Designing a nanobody against a bacterial MoaD family protein

This site poses a problem of mixed chemistry. Its strands expose hydrophobic side chains beside acidic and basic ones, with loops and helices around the edge. A binder has to cover the greasy parts without stranding a charge away from both water and a partner.

The target is a bacterial MoaD family protein, possibly one domain of it: MTVKYFGDIRPLVGGRKAEEWRQPEPEVRSLLKALGKRHPALENRLWEGDQLSSTMIILVNGRSIDFLNGIKTSLQPDDLVDVFPVEAGG

The starting binder is a nanobody (VHH): QVQLVESGGGLVRPGGSLRLSCAASGSSSIFNLMGWYRQAPGKQRELVARIDDEGDTDYADSVKGRFTISRDNAKNAVYLQMNSLKPEDTAVYYCNAILIRYGVDDYWGQGTQVTVSS

Structure prediction before any mutation:
Amino acid sequence: MTVKYFGDIRPLVGGRKAEEWRQPEPEVRSLLKALGKRHPALENRLWEGDQLSSTMIILVNGRSIDFLNGIKTSLQPDDLVDVFPVEAGG
Amino acid sequence: QVQLVESGGGLVRPGGSLRLSCAASGSSSIFNLMGWYRQAPGKQRELVARIDDEGDTDYADSVKGRFTISRDNAKNAVYLQMNSLKPEDTAVYYCNAILIRYGVDDYWGQGTQVTVSS
Repeated sequence: MTVKYFGDIRPLVGGRKAEEWRQPEPEVRSLLKALGKRHPALENRLWEGDQLSSTMIILVNGRSIDFLNGIKTSLQPDDLVDVFPVEAGG
Repeated sequence: QVQLVESGGGLVRPGGSLRLSCAASGSSSIFNLMGWYRQAPGKQRELVARIDDEGDTDYADSVKGRFTISRDNAKNAVYLQMNSLKPEDTAVYYCNAILIRYGVDDYWGQGTQVTVSS
């Protein structure tokens, strides 16, 4: 699957705009946990305790996970996952 | 009221070309993502192509090298050039636009039919 990074998230992942994720991740939650392990600077931005931070927007194939199953949203190997900050554009 | 209006669909023979256009009205905002999805009868809607506000693109593997997406921010529009069309490209094509501020605003067009048949 492909992970895309936007706005002020990019410095937290080494300036990357995108990353190919080859490991199987069954849910958004497991993907985000794995991203935080690979990119330690991103970890504190992703999580507020056990919940996804309210400053983060996650899209799966163009749909916000808030309109799906949240961090329990299922993932497929060819999915496109977008990581946006809440105040990303203006 | 944001409205997305698609145009450019139609009937074409295999190997032909079509150009889809989608214009957004009711907003002057630059959308974070604009793109095209398609749905064939009995199938799920799938991403065809999308383009972000910096011009970076994503394509489905099945259309890479044949389809090209572009956008015109001044016109608040997105275009899909479809070349080397195949019968399996037959579907209703939907324009999509996403605006991210303090949340996510997700807009869809009504769809335009593309039919590729000999």

Residues are numbered sequentially along each chain, not by an antibody scheme. Every structure and outcome here comes from computation rather than measurement. Each round mutates the working design, the best so far, and is compared with it.

Round 1. What does E54N, in the binder's CDR2, do? Result: It is predicted to impair binding and is dropped. Glu54 forms salt bridges with the target's Arg10 and Lys17, which a neutral amide cannot do. The variant has no reliable pose, so lost charge pairing is only a likely explanation.

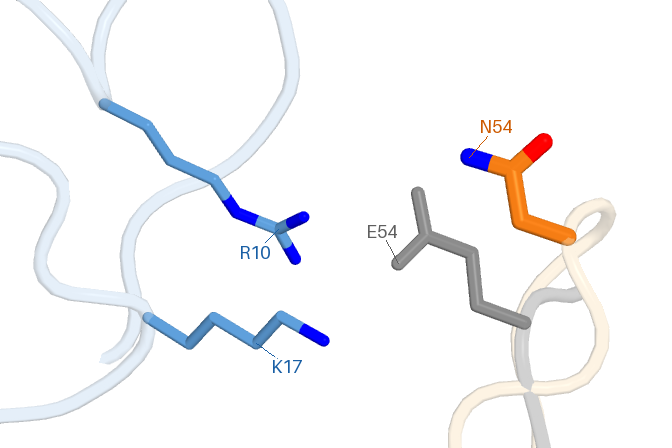
E54N near Arg10 and Lys17, with the old side chain gray, the new one orange and target residues blue. Here and below, any dashes link polar atoms that lie close in one sampled model; a bond that most other predictions lack is treated as absent in the text.

Round 2. How does E54W fare at the same position? Result: It is expected to reduce affinity greatly, and again the model cannot place the binder with confidence. Both replacements remove the acid facing two target bases, and tryptophan's bulk may add to the cost. Glu54 stays.

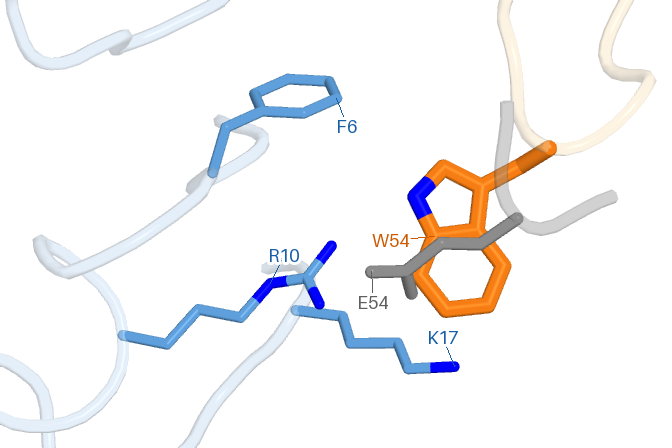
E54W beside the target's Phe6, Arg10 and Lys17.

Round 3. What happens when CDR3 takes Y102M and D106Y together? Result: The pair is computed to be favorable, and both enter the working design. Tyr102 only grazes the target's Val86 and Glu87, whereas flexible Met102 rests against Val86 and Ala88. Asp106 has a salt bridge to the target's Arg63; Tyr106 instead hydrogen-bonds to the backbone of Gly62 and Ser64 and packs against Phe67. Either mutation, or both, could supply the gain.

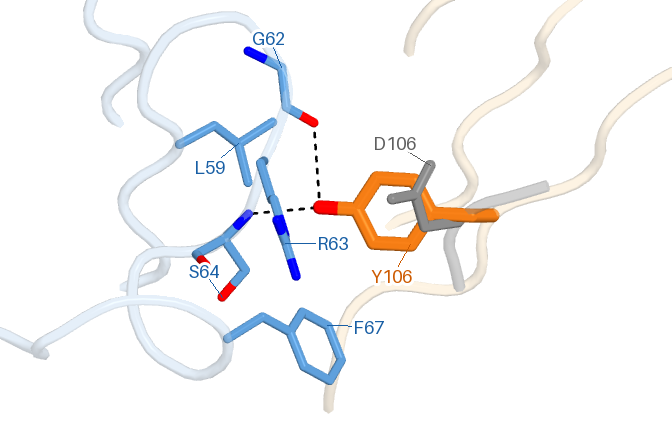
D106Y among the target's Leu59, Gly62, Arg63, Ser64 and Phe67.

Round 4. What is the effect of R101N in CDR3? Result: Predicted binding is essentially unchanged, and the mutation is not kept. Arg101 meets the target's Glu87 through both a salt bridge and a backbone-to-backbone hydrogen bond. Asn101 retains only the latter, suggesting that the salt bridge adds little.

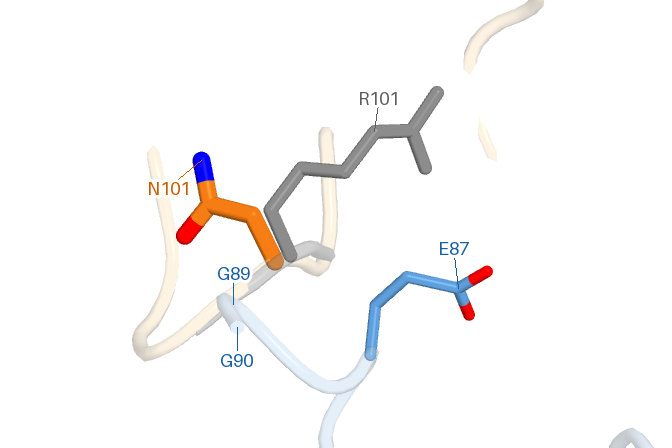
R101N with the target's Glu87, Gly89 and Gly90.

Round 5. How does D52M in CDR2 affect the design? Result: The binder is far less likely to bind, by the model, so Asp52 stays. Aspartate lies against the target's Phe6 and pairs with Arg10. Methionine keeps only the Phe6 contact, and the binder's Asn32 loses the target's Phe84. Lost charge or added length could be responsible.

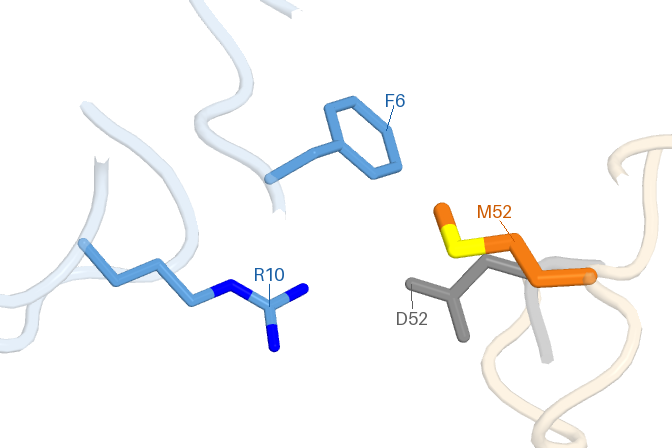
D52M next to the target's Phe6 and Arg10.

Round 6. What follows from R101G in CDR3? Result: It is expected to enhance affinity and joins the working design. The salt bridge to the target's Glu87 goes, while the backbone hydrogen bond survives. No new contact explains the gain; perhaps glycine lets the loop adopt a more comfortable shape.

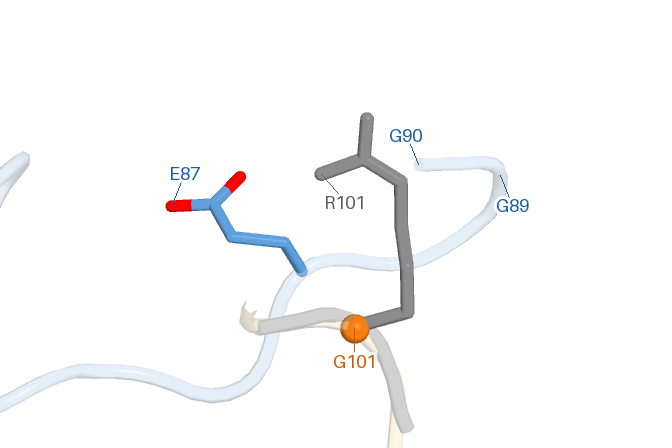
R101G with the target's Glu87, Gly89 and Gly90.

Round 7. What does D56S do in CDR2? Result: This mutation is computed to be unfavorable and is set aside. Asp56 forms salt bridges with the target's Arg10 and Lys17 and also leans on Lys17. Serine offers a hydrogen bond to the target's Lys4 instead, apparently a poor trade beside this basic patch.

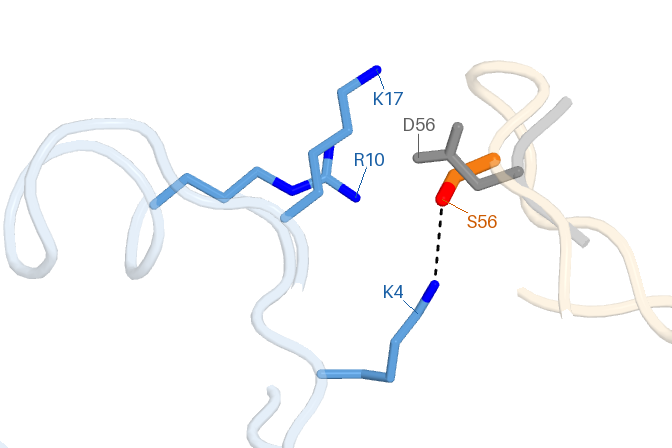
D56S near the target's Lys4, Arg10 and Lys17.

Round 8. How does G101K in CDR3 compare? Result: Lysine is predicted to impair binding, so Gly101 remains. Position 101 keeps its backbone bond to the target's Glu87, but lysine forms no salt bridge, and the binder's Met102 loses its own backbone bond to Glu87. Backbone geometry seems to matter more here than charge.

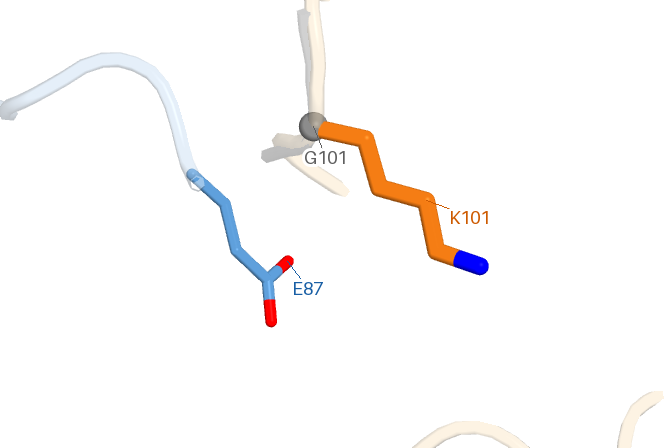
G101K beside the target's Glu87.

Round 9. What comes of I98R in CDR3? Result: A large drop in affinity is expected, and the mutation is discarded. Ile98 lightly brushes the target's Leu59 and Gly62, while arginine presses on Leu59. The binder's framework residues Tyr37 and Leu47 gain contacts, but its Asn32, Asp52 and Ile100 lose their packing on Phe84, Phe6 and Ile57, respectively. A long, charged side chain probably disturbs the fit over this hydrophobic surface.

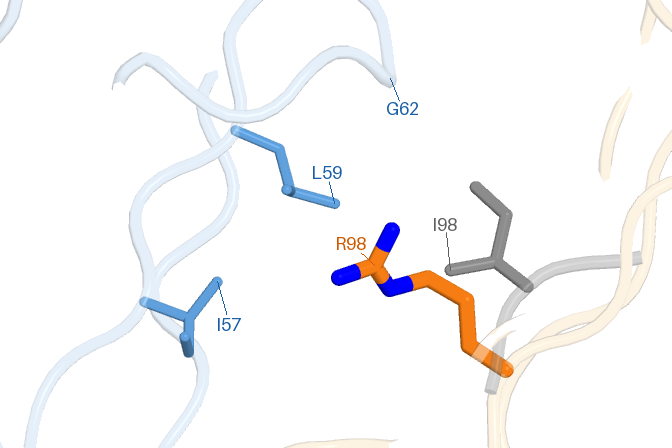
I98R with the target's Ile57, Leu59 and Gly62.

Round 10. What do D58G in CDR2 and Y106G in CDR3 do together? Result: The pair is computed to be strongly unfavorable, and neither is kept. Position 58 loses its salt bridge to the target's Lys4 and most of its contact with Leu80. Gly106 keeps none of tyrosine's hold on Gly62, Ser64 and Phe67. The binder shifts, gaining framework contacts while losing others to the target's Lys17, Ile57 and Phe84. This round cannot divide the blame.

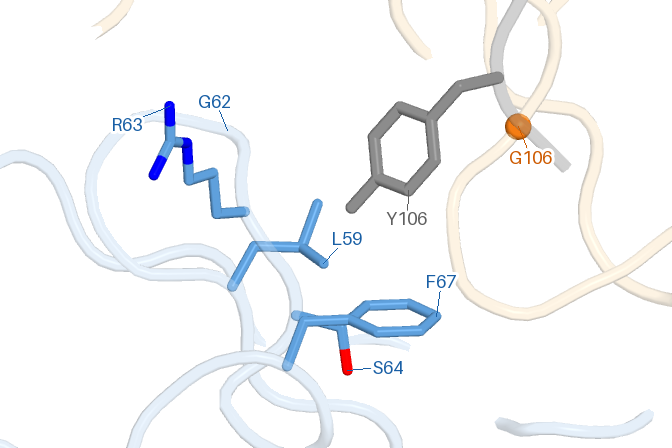
Y106G among the target's Leu59, Gly62, Arg63, Ser64 and Phe67.

Round 11. How does D52S fare in CDR2? Result: The model finds it about neutral, and Asp52 is retained. Serine gives up the salt bridge to the target's Arg10 and only skims Phe6, and the binder's Glu54 loses its pairing with Lys17. Since the charge at 52 appears dispensable, methionine's size is the likelier problem in round 5.

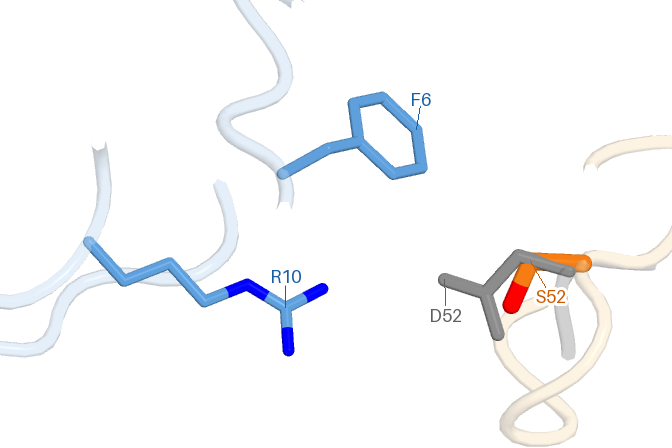
D52S next to the target's Phe6 and Arg10.

Round 12. What is the effect of R50F in CDR2 with Y106V in CDR3? Result: Together they are predicted to impair binding severely and are dropped. Arg50, though close to the target's like-charged Lys4, pairs with Asp82 and packs against Leu80. Phenylalanine cannot form that salt bridge, and valine lacks the reach and hydroxyl of Tyr106. With no trustworthy pose, the two effects remain unresolved.

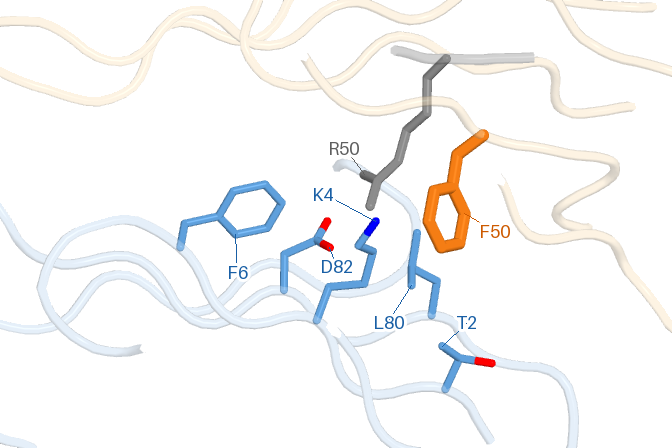
R50F near the target's Thr2, Lys4, Phe6, Leu80 and Asp82.

Round 13. What happens with R50I and D52F, both in CDR2? Result: This variant is much less likely to bind, by the model, and is not carried forward. No dependable pose emerges. Isoleucine may leave the target's Asp82 without a partner, and phenylalanine may crowd the space by Phe6, but neither is tested alone.

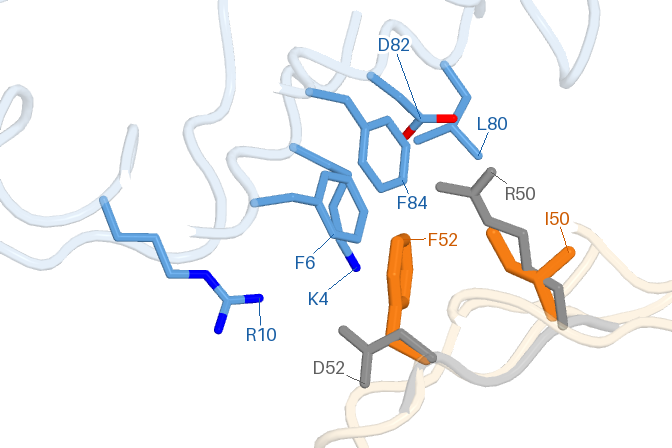
R50I and D52F overlaid on the earlier design's pose, with the target's Lys4, Phe6, Arg10, Leu80, Asp82 and Phe84.

Round 14. What does L33N do in CDR1? Result: It is expected to reduce affinity sharply, so Leu33 stays. Leucine sits against the target's Phe6 and Phe84. Asparagine is similar in size but polar, and probably suits those rings poorly, although the variant's pose is too uncertain to show this.

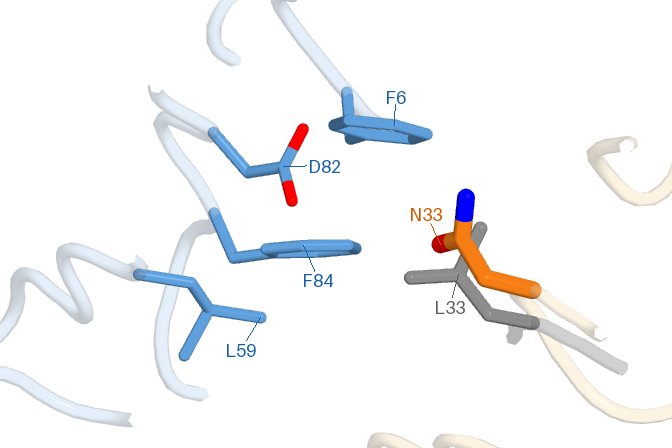
L33N with the target's Phe6, Leu59, Asp82 and Phe84.

Round 15. How does I100E in CDR3 compare? Result: The computed effect is highly unfavorable, and Ile100 is kept. Isoleucine covers the target's Ile57 and Phe84. The model settles on no clear pose for glutamate, plausibly because burying a charge between hydrophobic side chains is costly.

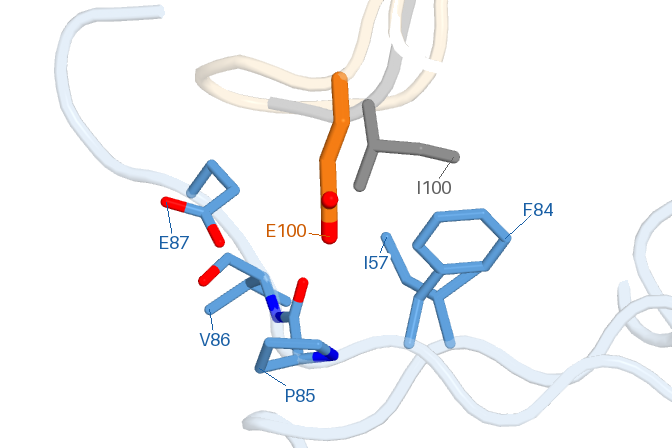
I100E overlaid on the earlier design's pose, with the target's Ile57, Phe84, Pro85, Val86 and Glu87.

Round 16. What comes of D58F in CDR2? Result: It is predicted to improve binding and becomes part of the working design. Phenylalanine gives up the salt bridge to the target's Lys4 but still packs on Leu80, for which a nonpolar ring is likely a better partner. The binder's Tyr37 and Leu47 now engage the target's Asn61, and the Thr57 backbone hydrogen-bonds to Lys4. These gains apparently outweigh Arg50 losing Leu80 and Asp52 losing Arg10.

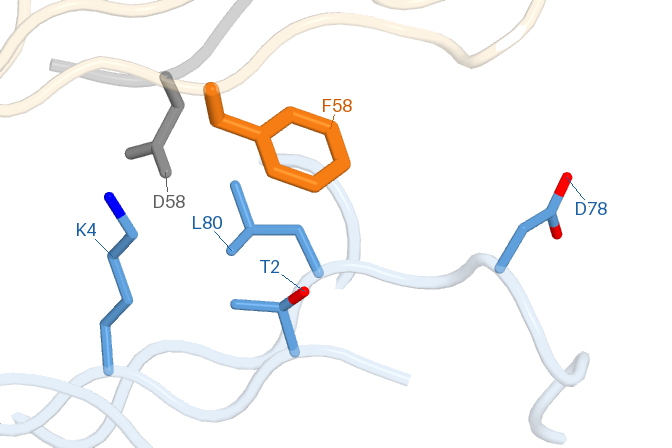
D58F near the target's Thr2, Lys4, Asp78 and Leu80.

Round 17. What does Y106G do by itself? Result: By the model, binding becomes far less likely, and Tyr106 stays. Glycine makes no lasting contact where tyrosine engages the target's Gly62, Ser64 and Phe67. Contacts rearrange elsewhere too, with the binder's Leu47, Asp52 and Thr57 losing Asn61, Phe6 and Lys4, respectively. Tyr106 appears to anchor the pose, and its removal may explain much of round 10.

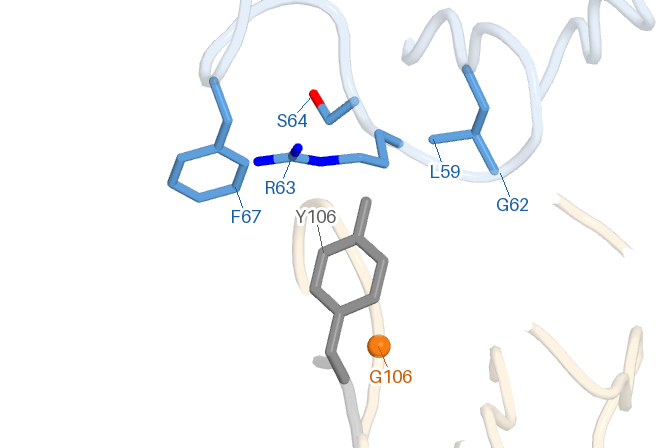
Y106G among the target's Leu59, Gly62, Arg63, Ser64 and Phe67.

Round 18. What is the effect of I98S in CDR3? Result: Expected affinity stays about level, and the mutation is not adopted. Serine loses isoleucine's contact with the target's Gly62, and the binder's Val104 comes off Ile57. Taken with round 9, this suggests that position 98 tolerates a small polar residue much better than a long charged one.

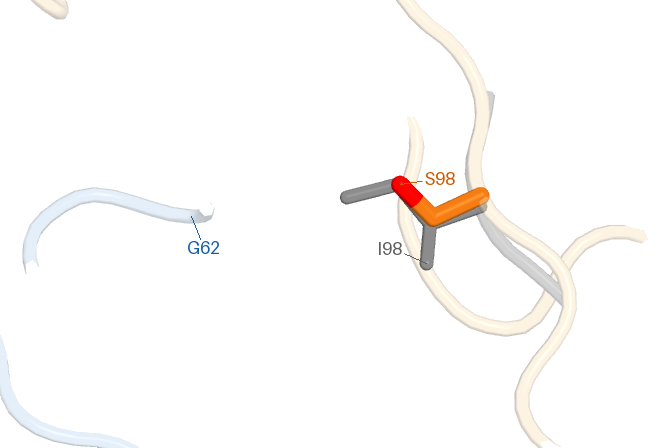
I98S beside the target's Gly62.

The best design overall carries D58F, R101G, Y102M and D106Y. It is predicted to bind far better than the starting nanobody, with a confidently modelled interface: QVQLVESGGGLVRPGGSLRLSCAASGSSSIFNLMGWYRQAPGKQRELVARIDDEGDTFYADSVKGRFTISRDNAKNAVYLQMNSLKPEDTAVYYCNAILIGMGVDYYWGQGTQVTVSS

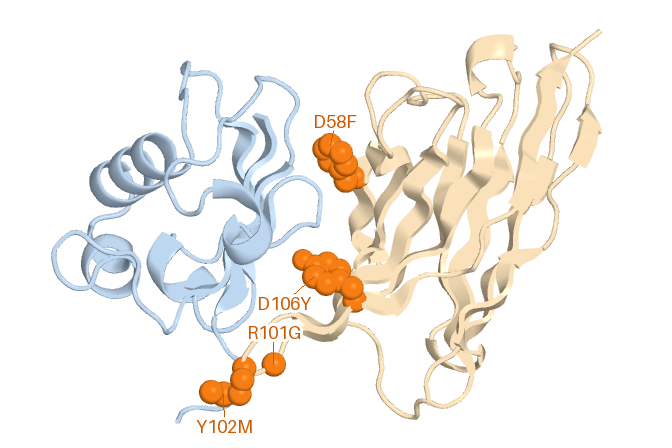
The whole final complex, with the target pale blue, the binder pale orange and side chains that differ from the start as orange spheres.

What does this target want from a binder? The predictions favor nonpolar side chains over its exposed strands: Leu33 on the target's Phe6 and Phe84, Ile100 on Ile57 and Phe84, and Phe58 on Leu80. At the edge, they favor Tyr106, which combines packing on the target's Phe67 with hydrogen bonds to loop backbone, and Gly101, bonded through its backbone to Glu87. Met102 and the binder's Arg50, which pairs with the target's Asp82, belong to this interface, but neither is tested alone.

The predictions also favor acids at binder positions 54 and 56, toward the target's Arg10 and Lys17, whereas the salt bridges from positions 52, 58 and 101 appear expendable. They argue against polar or charged residues at 33 and 100, bulk at 52, a long charged side chain at 98, and stripping away the ring at 106.